Q: The target is NADPH-dependent 7-cyano-7-deazaguanine reductase: MARKTPPSPPERAKPATPPSAPGKELQAFPNPAPERDYLIHFDVPEFTCLCPLTGQPDFAHFKIDIVADRFCVETKSLKQYFWSYRNEGAFHEKVTNTIVSDIVKAIAPRYVRIHADWFVRGGIRTLVTVEHRQKGWKPAPKVDLPGA

The starting minibinder is: SRKERLVKLYKKQLIEAIEEMIKTGFLKKELKELKNKIKNNEITLEEAFDEAYEIMIALEFMRGGMAEEQAETYSAFIRTAIRLQSKYYDEVKQ

Predicted starting complex, target first:
């Protein structure tokens, strides 16, 4: 069977290599369907950073919802981006907002929302929700479908 | 009751995660003690999460010395602890 030239999607995809070093660079690739609003949900079940006051680890579950415009976030870079926080001091509110800002800078989405659920210690549960909406974007109206 | 069933389920799932972490050898004594307290109903699930957190702090400082498989087991333990505590607050404490 003759080998076909692979399609030119995404040039950022690379052969398996040794594990990458941590970094904060978010990479992007073209949105394959910019003509519609569709939801991309990333579940980030393990986020770790340091408490700036005590130096102890903080742990969280992040849920990320994105409606892409021209570009999508490349998932390997997103994983490495979150991993890069492991040795950094950050307040819960600041880091959640910083992550939204970094995603906006990287892909200029129509919409992004992050919900951070911080692991409770000592009786206060901290939930941080940060949202960014591209100016003028409105989601498509809901359509009632028969039988749903 | 439904809430009592959920607490029992979450305790069981937390114990299962602790048992996997024990296999790595890291903080084996502390993890066995926590497991036994949960099994014997010596602490509440909420207290178990507090003790698990102290263990998670110590394990995170040890993470650099873990082999890849051990580090993956540790990551799975963190994810399970976070998920179970979130479910507990959403579905039991509400």
């Amino acid at each position: 069977m003759a080998r076909k030239t692979p399609p030119s999607p995404p040039e950022r995809a690379k052969p398996a290599t040794p594990p990458s070093a941590p970094g904060k660079e978010l990479q992007a690739f073209p949105n394959p369907a910019p003509e519609r609003d569709y939801l991309i949900h990333f579940d980030v079940p393990e986020f770790t950073c340091l408490c700036p006051l005590t130096g102890q680890p903080d742990f969280a579950h992040f849920k990320i919802d994105i409606v892409a415009d021209r570009f999508c976030v490349e998932t390997k870079s997103l994983k490495q981006y979150f991993w890069s926080y492991r040795n950094e001091g950050a307040f819960h509110e600041k880091v959640t907002n910083t992550i939204v800002s970094d995603i906006v800078k990287a892909i200029a989405p129509r919409y992004v929302r992050i919900h951070a659920d911080w692991f409770v210690r000592g009786g206060i549960r901290t939930l941080v929700t940060v949202e960014h909406r591209q100016k003028g974007w409105k989601p498509a109206p809901k359509v009632d479908l028969p039988g749903a | 009751s439904r809430k009592e069933r959920l607490v029992k389920l979450y305790k069981k799932q937390l114990i299962e995660a602790i048992e996997e972490m024990i296999k790595t050898g890291f903080l084996k004594k502390e993890l066995k003690e926590l497991k036994n307290k949960i099994k014997n109903n010596e602490i509440t699930l909420e207290e178990a999460f507090d003790e698990a957190y102290e263990i998670m702090i110590a394990l995170e400082f040890m993470r650099g010395g873990m082999a890849e498989e051990q580090a993956e087991t540790y990551s799975a333990f963190i994810r399970t602890a976070i998920r179970l505590q979130s479910k507990y607050y959403d579905e039991v404490k509400q």

A: Every effect on binding here is a judgment from a predicted interface, so structures and outcomes alike are computed rather than measured.

Q: The first trial is R79Q. Binder R79 lies against target P45 and forms a salt bridge with target E46. What happens?

A: Computed binding goes down, so the starting design remains the template, the best design so far. The binder sits differently, with Q79 just grazing target L26. Losing the charge pair probably loosens an anchor.

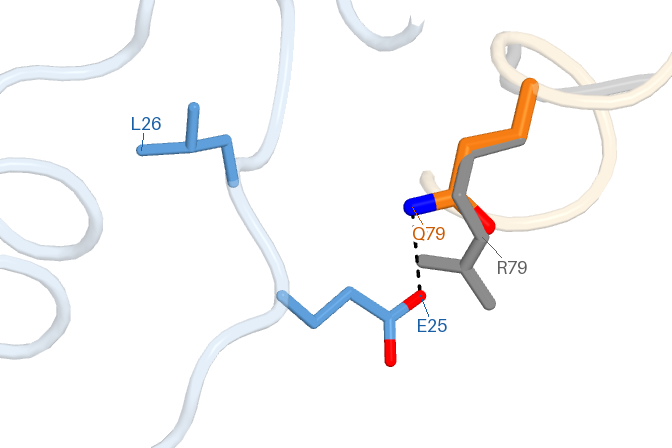
R79Q near target E25 and L26, old binder overlaid on the new pose, with the old side chain gray, the new orange and target residues blue. Only one of the repeated predictions is pictured each time, with dashes for its possible hydrogen bonds; some don't hold up in repeat predictions, and the text doesn't count them.

Q: What about Q85I with D90Y? Binder Q85 touches target F119 and V120, hydrogen-bonding to the latter's backbone, while binder D90 pairs with target R125.

A: The modelled interaction gets much weaker, and the binder cannot be placed reliably. Removing those polar links may be responsible, though neither mutation is isolated.

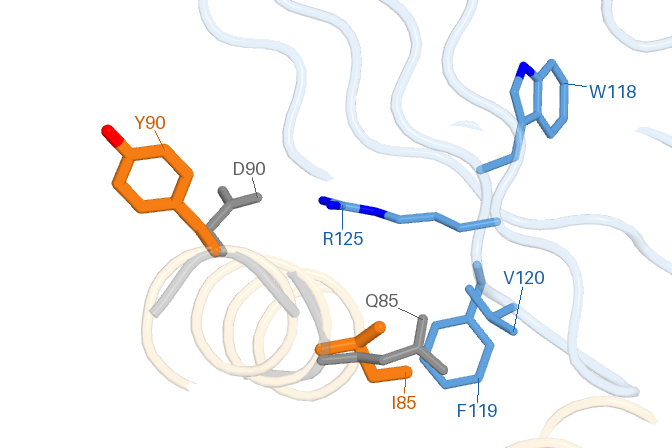
Q85I and D90Y overlaid on the earlier pose, beside target W118, F119, V120 and R125.

Q: Next come R79N and Y89I. Binder R79 bridges to target E46, and binder Y89 rests on target V120 and R125.

A: Computed binding drops sharply, leaving no trustworthy pose. Asparagine lacks the charge and isoleucine the broad ring, and either loss could matter.

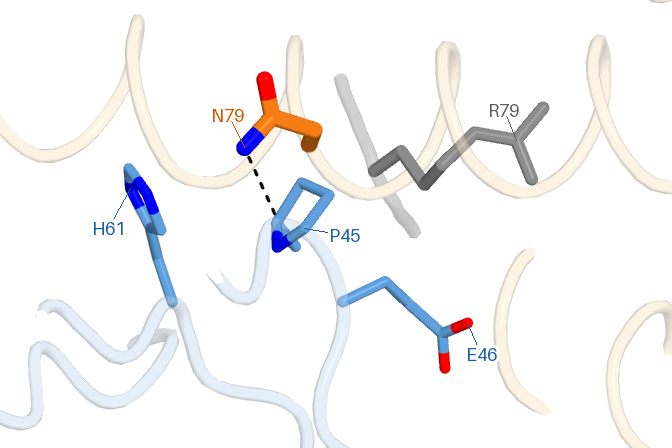
R79N with target P45, E46 and H61.

Q: And R79K with A81S, changing that same bridging arginine and an alanine that touches target F119?

A: This pair weakens the modelled interaction. In a different pose, K79 pairs with target E25, and S81 has no lasting contact. Positive charge alone may be insufficient at 79, but the serine could also be the cause.

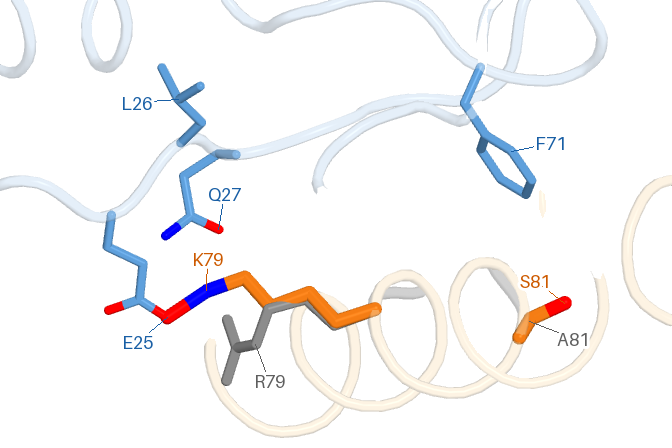
R79K and A81S near target E25, L26, Q27 and F71, old binder overlaid on the new pose.

Q: How do E60Q and I82V fare? Binder E60 touches target T48 and P57 and pairs with R86; binder I82 nestles against target F59, A60, H61 and F119.

A: Computed binding falls a long way. The pose changes, with Q60 hydrogen-bonding to the backbone of target E46 and V82 retaining only target F59. Lost charge, reduced packing or both may explain it.

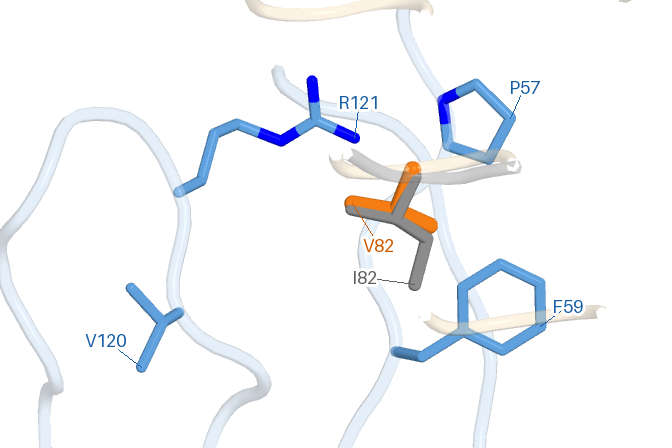
I82V near target P57, F59, V120 and R121, old binder overlaid on the new pose.

Q: What does G64E do? This binder glycine has no consistent target contact.

A: Computed binding goes up, and G64E enters the template. E64 has no consistent contact either, so contacts don't explain the gain. Glutamate favors a helix more than glycine does, which might steady the binder's third helix.

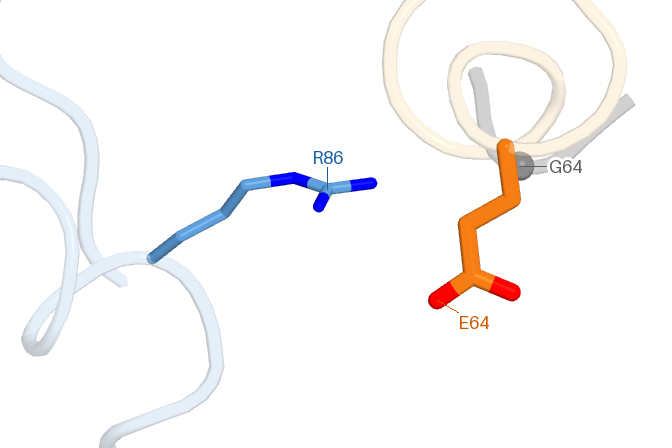
G64E with target R86.

Q: Then R63L? Binder R63 lies against target W83 and R86, close to the latter's positive charge.

A: The modelled interaction becomes far weaker, with no dependable placement. Despite the apparent repulsion, arginine's reach or polarity seems to suit this spot.

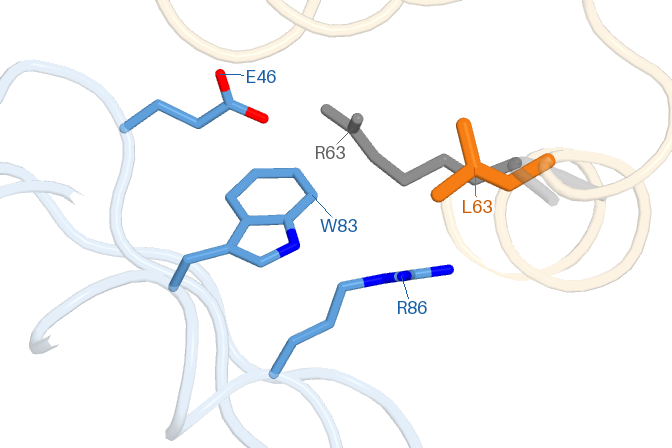
R63L overlaid on the earlier pose, beside target E46, W83 and R86.

Q: What about E64Y, replacing the binder glutamate that has no regular target partner?

A: Computed binding is about level, and the template keeps E64. The pose shifts and Y64 hydrogen-bonds to target N87, apparently for no net benefit.

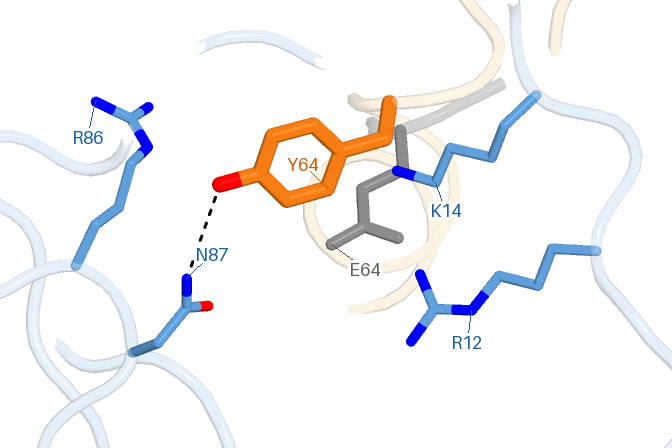
E64Y with target R12, K14, R86 and N87.

Q: Next is Y53N. Binder Y53 hydrogen-bonds to the backbone of target P57 and presses against target F59, F119 and R121.

A: There is a large fall in computed binding. N53 keeps only target F119, probably because asparagine is too short to span the surface the ring covers.

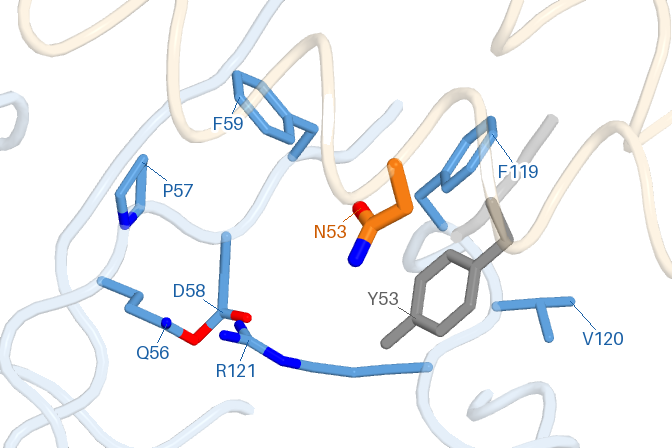
Y53N with target residues including P57, F59, F119 and R121.

Q: And I78Q, where the binder's isoleucine leans on target E46 and F59?

A: The modelled interaction hardly changes, so I78 stays. Q78 still meets target F59 and hydrogen-bonds to target T48 and R86. Those bonds may only repay the cost of taking an amide out of water.

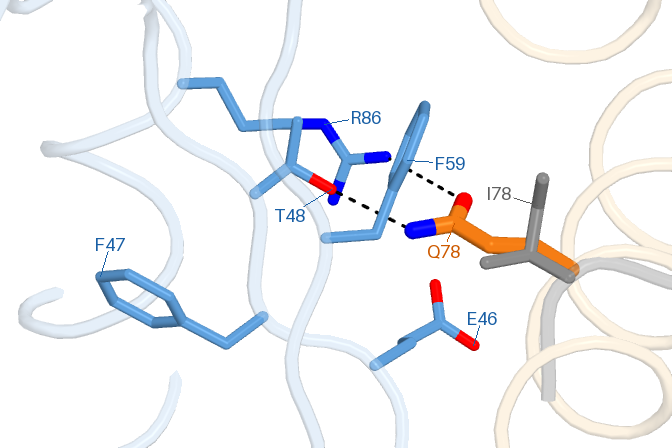
I78Q with target E46, F47, T48, F59 and R86.

Q: How about A71E with I82H? Binder A71 has no stable target contact, while I82 sits against target F59, A60, H61 and F119.

A: The modelled interaction gets stronger, and both mutations join the template. E71 just brushes target W83. H82 touches target A60, H61, W118 and F119 and hydrogen-bonds to the D117 backbone. Elsewhere, binder E60 picks up target F59, and binder S86 loses its bond to target R125. Histidine's combination of flat ring and polar nitrogens plausibly helps, but the credit cannot be divided.

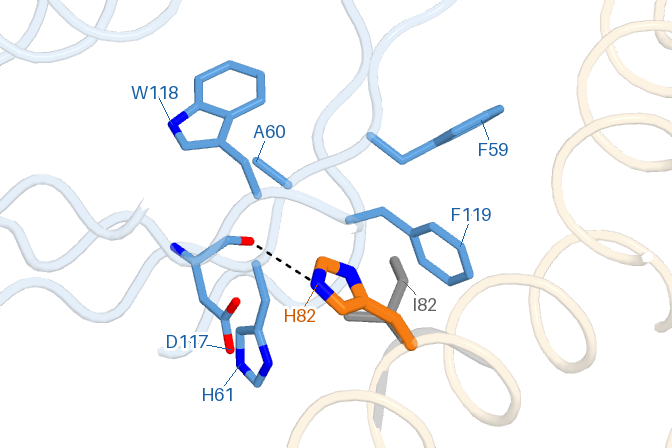
I82H with target F59, A60, H61, D117, W118 and F119, old binder overlaid on the new pose.

Q: What follows from I57A? Binder I57 contacts target Q56 and P57.

A: Computed binding rises, and the template takes A57. It touches only target P57. A small, helix-friendly side chain may fit more comfortably, though the contacts alone don't show why.

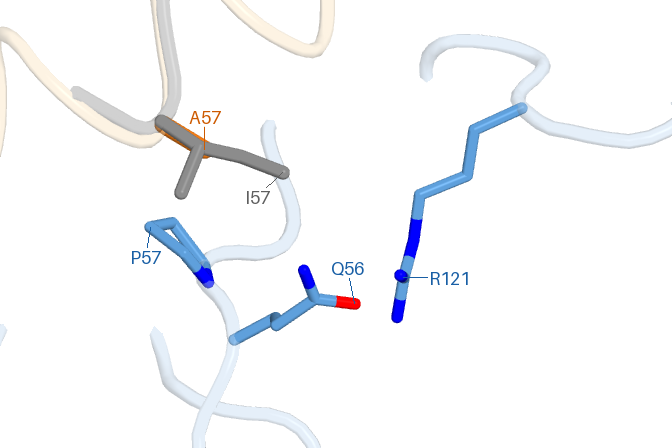
I57A with target Q56, P57 and R121.

Q: Now F49W with S75H. Binder F49 rests on target F119, and binder S75 hydrogen-bonds to target E46.

A: Computed binding holds roughly steady, and the template is unchanged. W49 only skims target F119, while H75 keeps the bond and lies against target E46 and W83. Binder D50 and H82 gain bonds to the backbones of target G122 and F119, and binder E60 meets target R86, but binder R63 loses a salt bridge to target E46. Gains and losses may cancel.

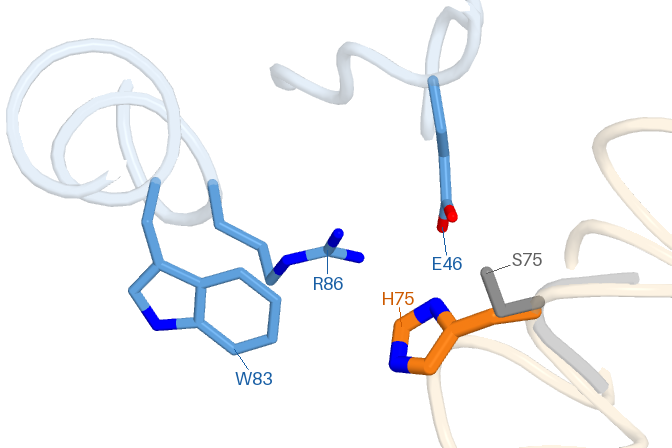
S75H with target E46, W83 and R86.

Q: What of M56Q with D90E? Binder M56 lies on target F59 and F119, and binder D90 pairs with target R125.

A: The modelled interaction weakens greatly, although both new residues keep those partners. Binder D50, Y53 and E54 gain polar links to target G122, D58 and R121, respectively. However, binder F49 leaves target F119, H82 leaves target W118, and Y53 loses a hydrogen bond to target R121. A polar amide may suit the aromatic patch poorly, but the longer acid could also contribute.

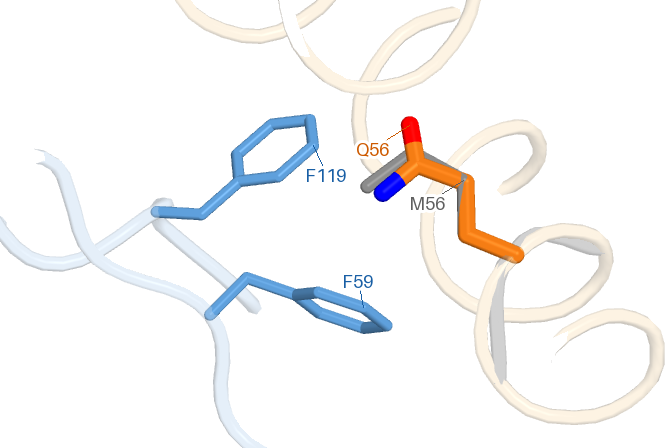
M56Q with target F59 and F119, old binder overlaid on the new pose.

Q: And H82M? Binder H82 touches target A60, H61, W118 and F119 and bonds to the D117 backbone.

A: Little changes in computed binding, so H82 remains. M82 settles against target F59, A60 and F119, while binder A81 regains target F119 and binder S86 its bond to target R125. Histidine's backbone bond therefore looks replaceable.

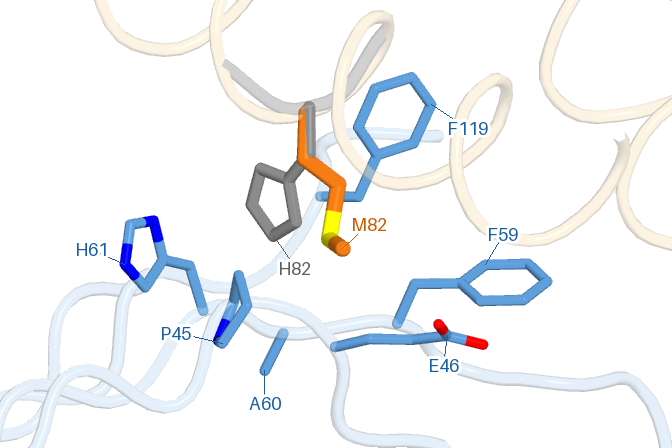
H82M with target residues including F59, A60, H61 and F119, old binder overlaid on the new pose.

Q: What does E54D do, given that binder E54 only grazes target Q56?

A: The modelled interaction is much the same, and E54 stays. D54 makes no persistent contact, suggesting a peripheral position.

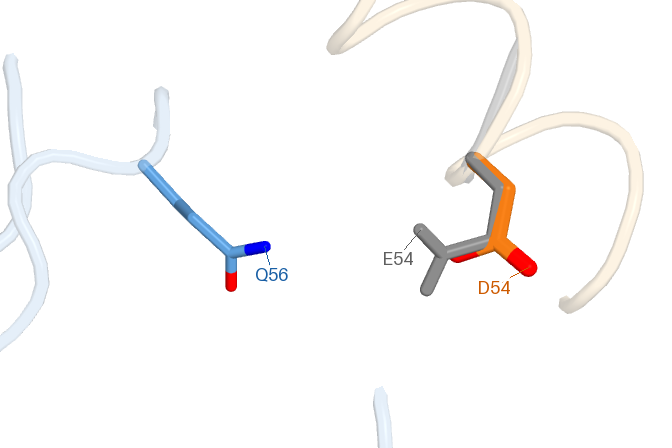
E54D with target Q56.

Q: Which design is best overall?

A: The template carrying I57A, G64E, A71E and I82H, with a confidently predicted interface and computed binding far above the start: SRKERLVKLYKKQLIEAIEEMIKTGFLKKELKELKNKIKNNEITLEEAFDEAYEIMAALEFMREGMAEEQEETYSAFIRTAHRLQSKYYDEVKQ

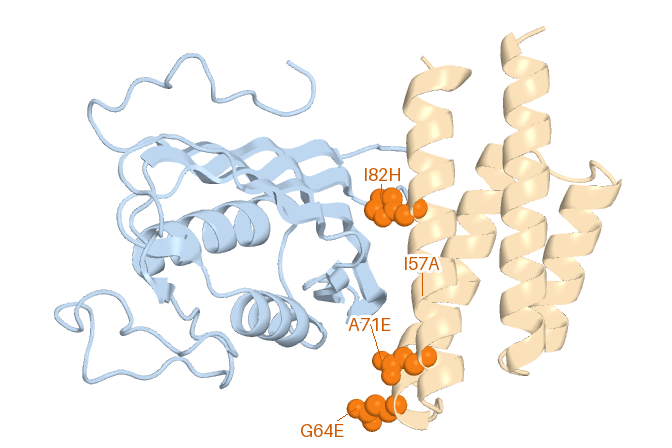
The final complex, target pale blue and binder pale orange, with the side chains changed by I57A, G64E, A71E and I82H as orange spheres.

Q: What does this target want from a binder?

A: The predictions favor covering target F59 and F119 from the binder's third and fourth helices. Tyrosine at binder 53 has the clearest support, with hydrophobic F49 and M56 alongside it. Position 82 accepts histidine or methionine, and 78 isoleucine or glutamine. Small alanine is preferred over isoleucine at 57, and glutamate over glycine at 64, where tyrosine does about as well.

Around that core, they favor binder arginines at 63 and 79 beside target E46. The best model also keeps binder E60 against target T48 and P57, and binder Q85, Y89 and D90 along target V120 and R125, though the evidence for these, as for M56, comes from paired mutations.

The predictions argue against shrinking Y53 to asparagine or neutralizing either arginine, and more tentatively against a polar residue at 56 or a small one at 82. Extra hydrogen bonds alone do not reliably raise computed binding.